Engineer: An arginine on a strand of Corynebacterium rubredoxin stands out in this site, with a glutamate, a tyrosine and a leucine from the nanobody all meeting it.

The rubredoxin target: MYLKAKFTQSRRDFHGLFVCNYCGCEVQRMGYDDNNFHHNVIPEMECPDCGKAGGGPITNPTIPEHLVI

The starting nanobody: QVQLQESGGGLVQAGGSLRLSCTTSGRTDNIIEDSWFRQAPGEEREFVGAILWRGGTAYYADSVKGRFTISRDNAKNTFYLQMNSLKTEDTAVYYCAASERLKGSSEYLLPAYWGQGTQVTVSS

Analyst: That is target Arg29, numbering each chain sequentially rather than by an antibody scheme. It forms a salt bridge with binder Glu33, hydrogen-bonds to Tyr59 and lies against Leu109. The target also offers nonpolar surface at Tyr32, Val41 and Pro48, and an acidic run of Glu44, Glu46 and Asp49. All structures and binding effects here are computed, not measured.

Engineer: Any binding penalty from T57S+E107Y?

Analyst: None is predicted, and no bonus either. In CDR2, Ser57 keeps threonine's contact with target Val41 and hydrogen bond to Glu44, trading contact with Asn40 for a backbone hydrogen bond to Glu44. In CDR3, Tyr107 only grazes target Val27 and Gln28. The starting design remains the parent, meaning the best so far.

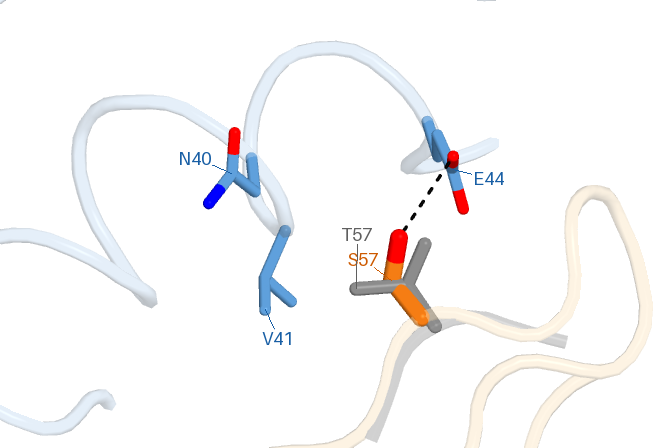
T57S beside target Asn40, Val41 and Glu44, with the old side chain gray, the new one orange and target residues blue. Throughout, dashed lines are the polar contacts of just the one model drawn; the text goes by what most predictions agree on, which may be fewer bonds.

Engineer: Is the L52F+R101H mutant likely to gain or lose affinity?

Analyst: Likely neither; predicted affinity holds, and the parent stays. Binder Phe52 keeps target Val41 and exchanges Glu44 for Arg29 and Met45. His101 retains target Pro48 but loses arginine's salt bridge to Glu46, while binder Lys103 settles against target Asp49. The gains and losses may cancel.

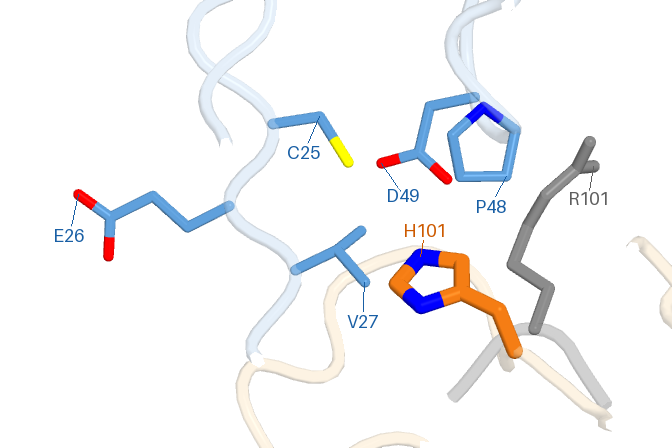
R101H near target Val27, Pro48 and Asp49, with the old binder laid onto the new pose.

Engineer: Categorise K103L: affinity-enhancing, affinity-reducing or affinity-neutral.

Analyst: Affinity-neutral, as modelled, so it is not kept. Lysine and leucine at this CDR3 position both just skim target Pro48 and Asp49, which may explain why the charge matters little. Binder Thr57 also slips off target Val41.

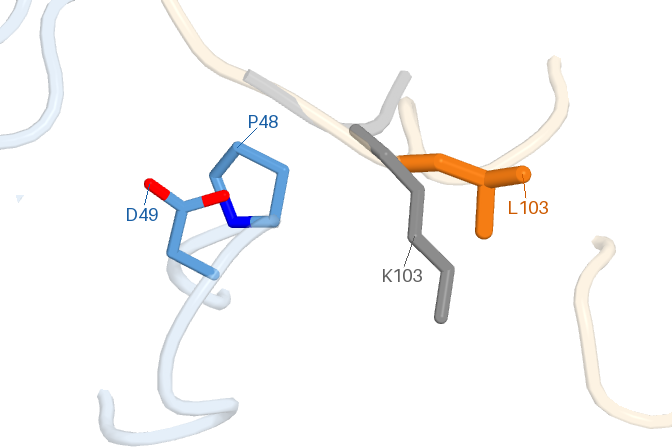
K103L beside target Pro48 and Asp49.

Engineer: Tell me whether E107Y alone loses or gains affinity relative to the parent.

Analyst: It gains predicted affinity and becomes the parent. Glutamate hardly reaches target Gln28, whereas tyrosine rests against it. The ring probably covers this strand better, and removing a negative charge may suit the acidic surface. Since the same mutation brings no gain alongside T57S, that serine probably carries a cost.

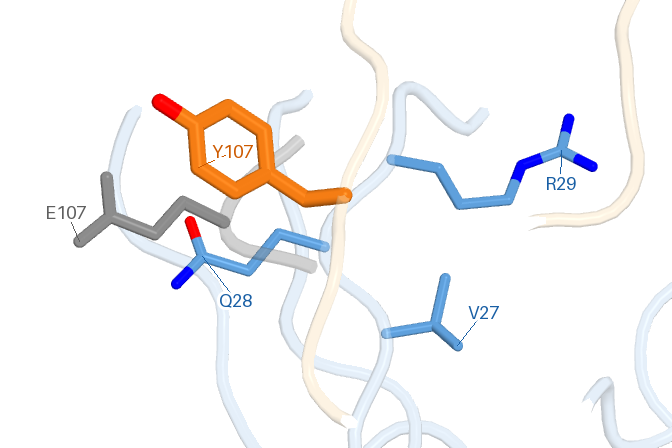
E107Y beside target Val27, Gln28 and Arg29.

Engineer: Any binding penalty from K103R on that parent?

Analyst: Yes, a predicted penalty, so lysine stays. Its faint contact with target Pro48 and Asp49 gives way to an arginine with no stable partner. So small a contact change doesn't really explain the loss.

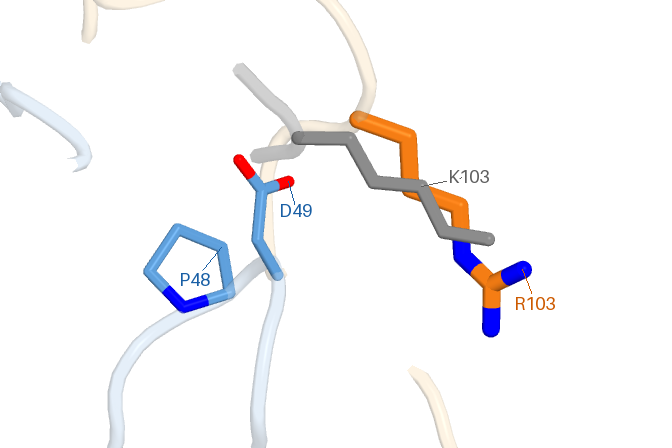
K103R with target Pro48 and Asp49.

Engineer: Assess whether S106G+L109I is likely to gain or lose affinity.

Analyst: It is expected to lose affinity and is dropped. In this parent, CDR3 Leu109 lies against target His15 and Met30, while isoleucine merely brushes Met30. Gly106 preserves the backbone hydrogen bond to target Gln28 but may loosen the loop. Either mutation could be responsible.

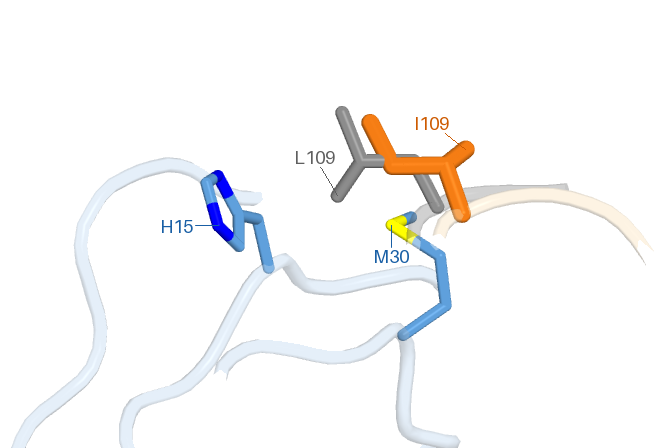
L109I with target His15 and Met30.

Engineer: How would you categorise R101W+K103F?

Analyst: Affinity-enhancing in the prediction, making it the new parent. Trp101 gives up the salt bridge to target Glu46 but spans Val27 and Pro48, nonpolar residues that suit a broad ring. Phe103 has no lasting target contact. Binder Tyr107 adds contacts with target Cys25 and Val27 and a backbone hydrogen bond to Gln28, while Leu109 leaves target His15. The contacts point toward tryptophan, but this pair doesn't separate the two mutations.

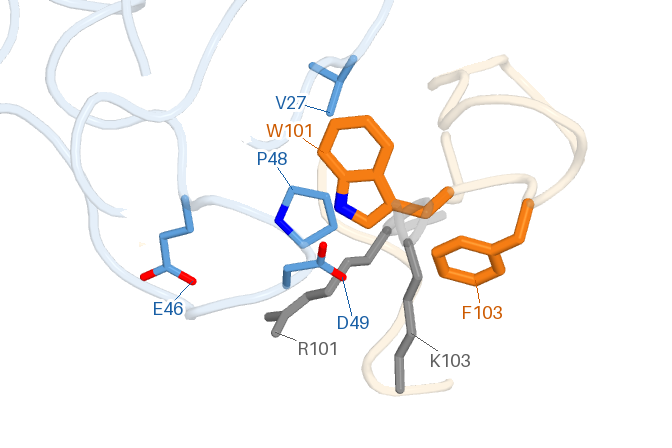
R101W+K103F with target Val27, Glu46, Pro48 and Asp49.

Engineer: Does G56D+Y107T lose or gain affinity against this parent?

Analyst: It loses modelled affinity and is set aside. Here Tyr107 touches target Cys25, Val27, Pro48 and Asp49, hydrogen-bonding to the last. The smaller threonine keeps only Val27 and the backbone bond to Gln28. Asp56 finds no partner and adds negative charge where glycine sits near target Glu44. Both could hurt.

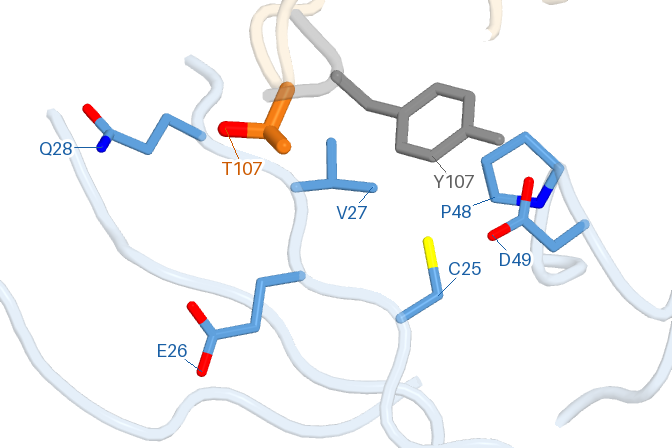
Y107T with target Cys25, Glu26, Val27, Gln28, Pro48 and Asp49.

Engineer: Does G55D+A58V carry a binding penalty?

Analyst: Yes, a large predicted one. In the parent, which stays, CDR2 Gly55 lies at the edge of target Glu44 and Ala58 makes a backbone hydrogen bond to target Asn36. The mutant cannot be placed reliably, so charge repulsion or crowding is only a guess.

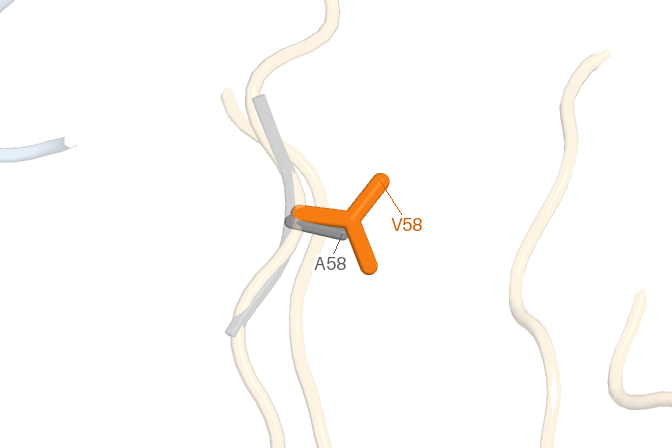
A58V laid onto the earlier design's pose, with no target residue close enough to draw.

Engineer: Assess the likely affinity change for T57V+W101R.

Analyst: A large loss is expected, so neither is kept. Val57 still touches target Asn40, Val41 and Glu44 but lacks the hydroxyl that bonds to Glu44. Arg101 recovers the salt bridge to target Glu46 and keeps Pro48, yet loses Val27. The hydroxyl and the ring may both matter, in unknown shares.

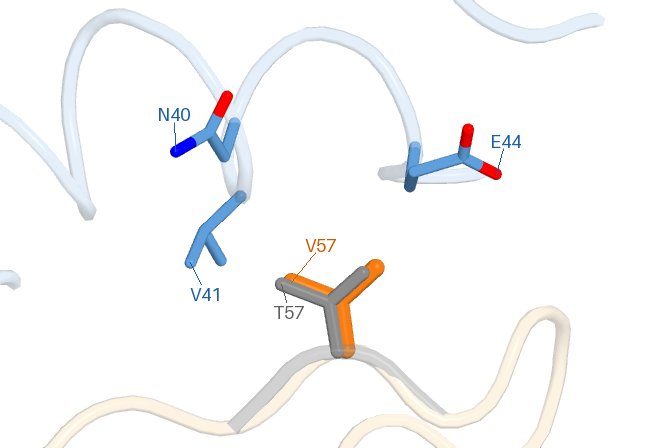
T57V beside target Asn40, Val41 and Glu44.

Engineer: Is E33D+G55Y enhancing, reducing or neutral?

Analyst: Strongly affinity-reducing, by prediction, and the parent stands. CDR1 Asp33 still pairs with target Arg29, Tyr55 adds contact with target Glu44 and Glu46, and binder Tyr107 gains a backbone bond to target Glu26. These contacts don't explain the loss. Perhaps the shorter acid strains its salt bridge, or CDR2 needs glycine's backbone freedom.

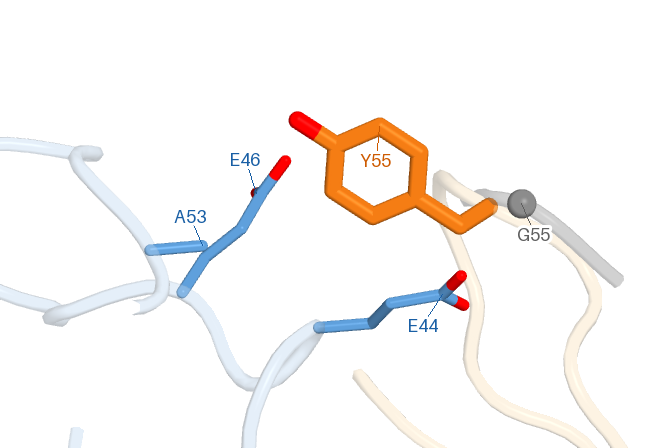
G55Y with target Glu44, Glu46 and Ala53.

Engineer: Tell me whether R54N loses or gains affinity.

Analyst: It loses predicted affinity, so CDR2 keeps Arg54. Both residues lie against target Glu46, but asparagine offers a neutral hydrogen bond in place of a salt bridge. This single mutation suggests that the charge pairing matters.

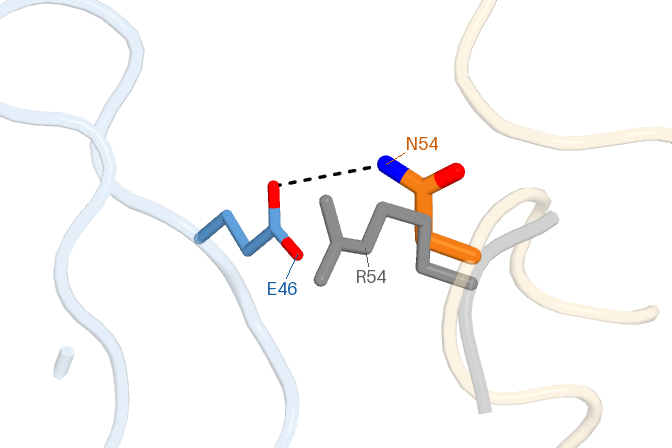
R54N beside target Glu46.

Engineer: Any penalty from R54N+Y108N?

Analyst: Yes, a heavy one is predicted, and the mutant is dropped. It removes the arginine paired with target Glu46 and a CDR3 tyrosine that rests on and hydrogen-bonds to target Gln28. The drop exceeds that for R54N alone, suggesting Tyr108 contributes, though the mutant's pose is too uncertain to read contacts from.

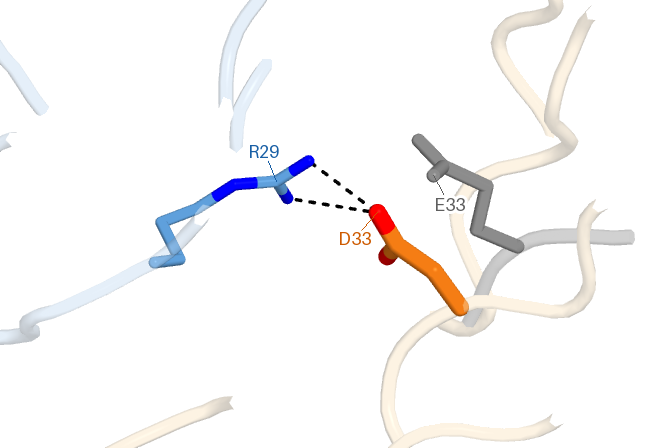
E33D with target Arg29.

Engineer: Assess E33D+A58N against the same parent.

Analyst: A large loss of affinity is expected, and the parent is unchanged. Its Glu33 pairs with target Arg29 and its Ala58 backbone bonds to target Asn36, but the mutant has no dependable placement to compare. Both positions appear in other heavily penalised pairs, yet neither is changed alone.

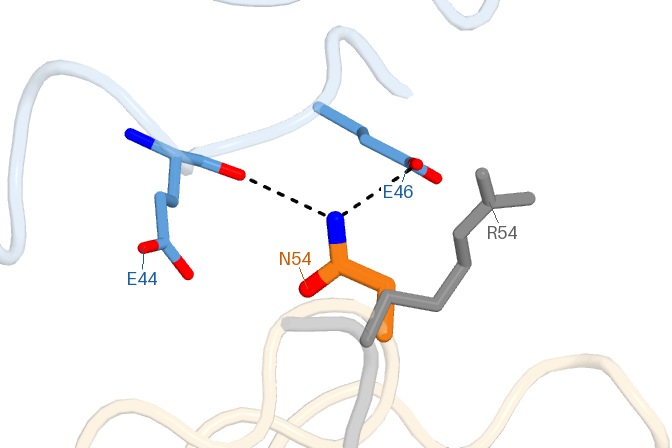
R54N with target Glu44 and Glu46.

Engineer: Categorise S106E+L109V.

Analyst: Strongly affinity-reducing, as computed, and not carried forward. Where serine only grazes target Gln28, Glu106 hydrogen-bonds to it but brings its charge close to target Glu26. Val109 preserves leucine's backbone bond to target Gln28 and contact with Arg29. Repulsion is plausible, though the smaller, branched valine may contribute.

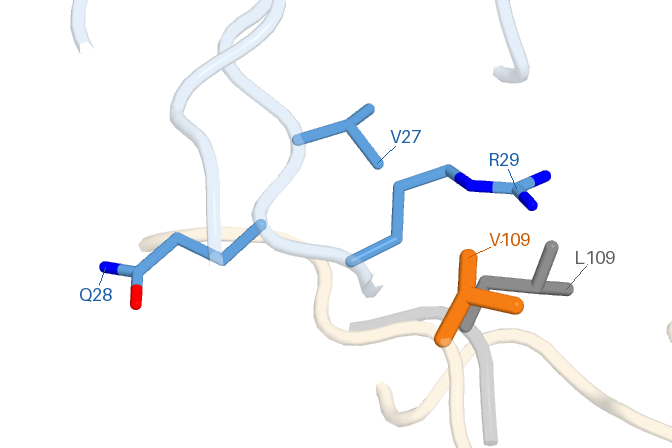
L109V beside target Val27, Gln28 and Arg29.

Engineer: Does D34I+F103R lose or gain affinity relative to the parent?

Analyst: It gains predicted affinity and becomes the parent. Unlike phenylalanine, Arg103 reaches target Asp49 and forms a salt bridge. Binder position 34, in CDR1, has no stable target contact before or after, so any effect is probably indirect. Binder Leu52 gains target Met45, while Thr57 loses Asn40 and Tyr107 loses Cys25 and Val27. Because K103R is unfavorable in an earlier parent, this arginine may depend on Trp101 or Ile34 for positioning, or Ile34 may supply the gain itself.

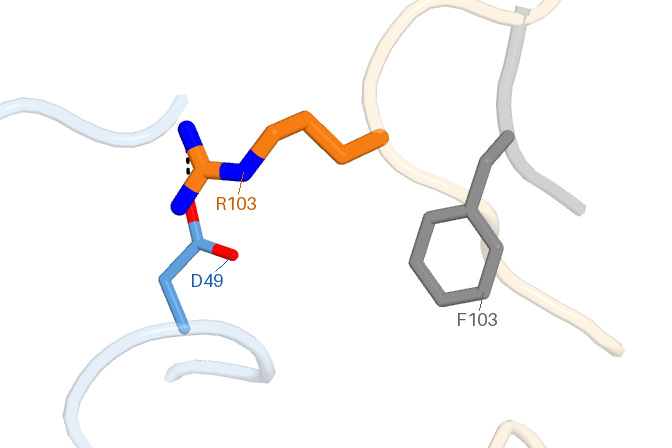
F103R beside target Asp49.

Engineer: Which design is best overall?

Analyst: That one, carrying D34I+R101W+K103R+E107Y relative to the start. Its predicted binding is far better, and its interface is modelled with confidence.

Its sequence: QVQLQESGGGLVQAGGSLRLSCTTSGRTDNIIEISWFRQAPGEEREFVGAILWRGGTAYYADSVKGRFTISRDNAKNTFYLQMNSLKTEDTAVYYCAASEWLRGSSYYLLPAYWGQGTQVTVSS

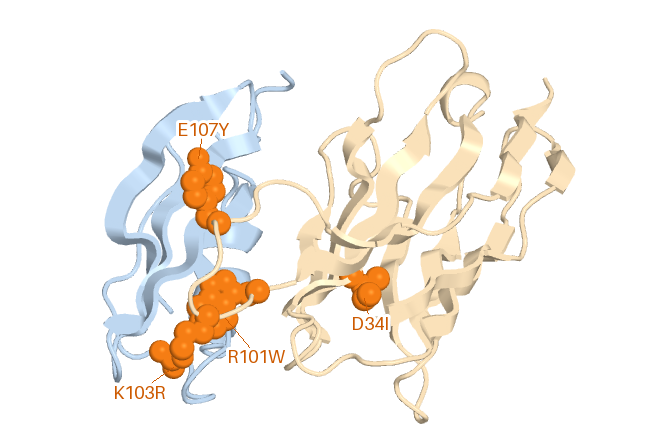
The whole final complex, with the target pale blue, the binder pale orange and side chains that differ from the start as orange spheres.

Engineer: What does this target want from a binder?

Analyst: The predictions favor a core with binder Glu33, Tyr59 and Leu109 around target Arg29. Framework Phe47 and Ala61 meet target Tyr32, while binder Asp62 and Lys65 pair with target Arg12 and Asp34, although those framework positions and Tyr59 are never varied.

Along the target's acidic run, they favor a threonine hydroxyl at binder 57 for Glu44, arginine at 54 for Glu46 and, in the final background, arginine at 103 for Asp49. They also favor large aromatics in CDR3: tryptophan at 101 over target Val27 and Pro48, and tyrosine at 107 against Gln28.

On the less certain evidence of paired mutations, they disfavor acids at binder 55, 56 and 106, near the target's own glutamates, as well as shortening Glu33, enlarging Gly55 or Ala58, and replacing Tyr108 or Leu109.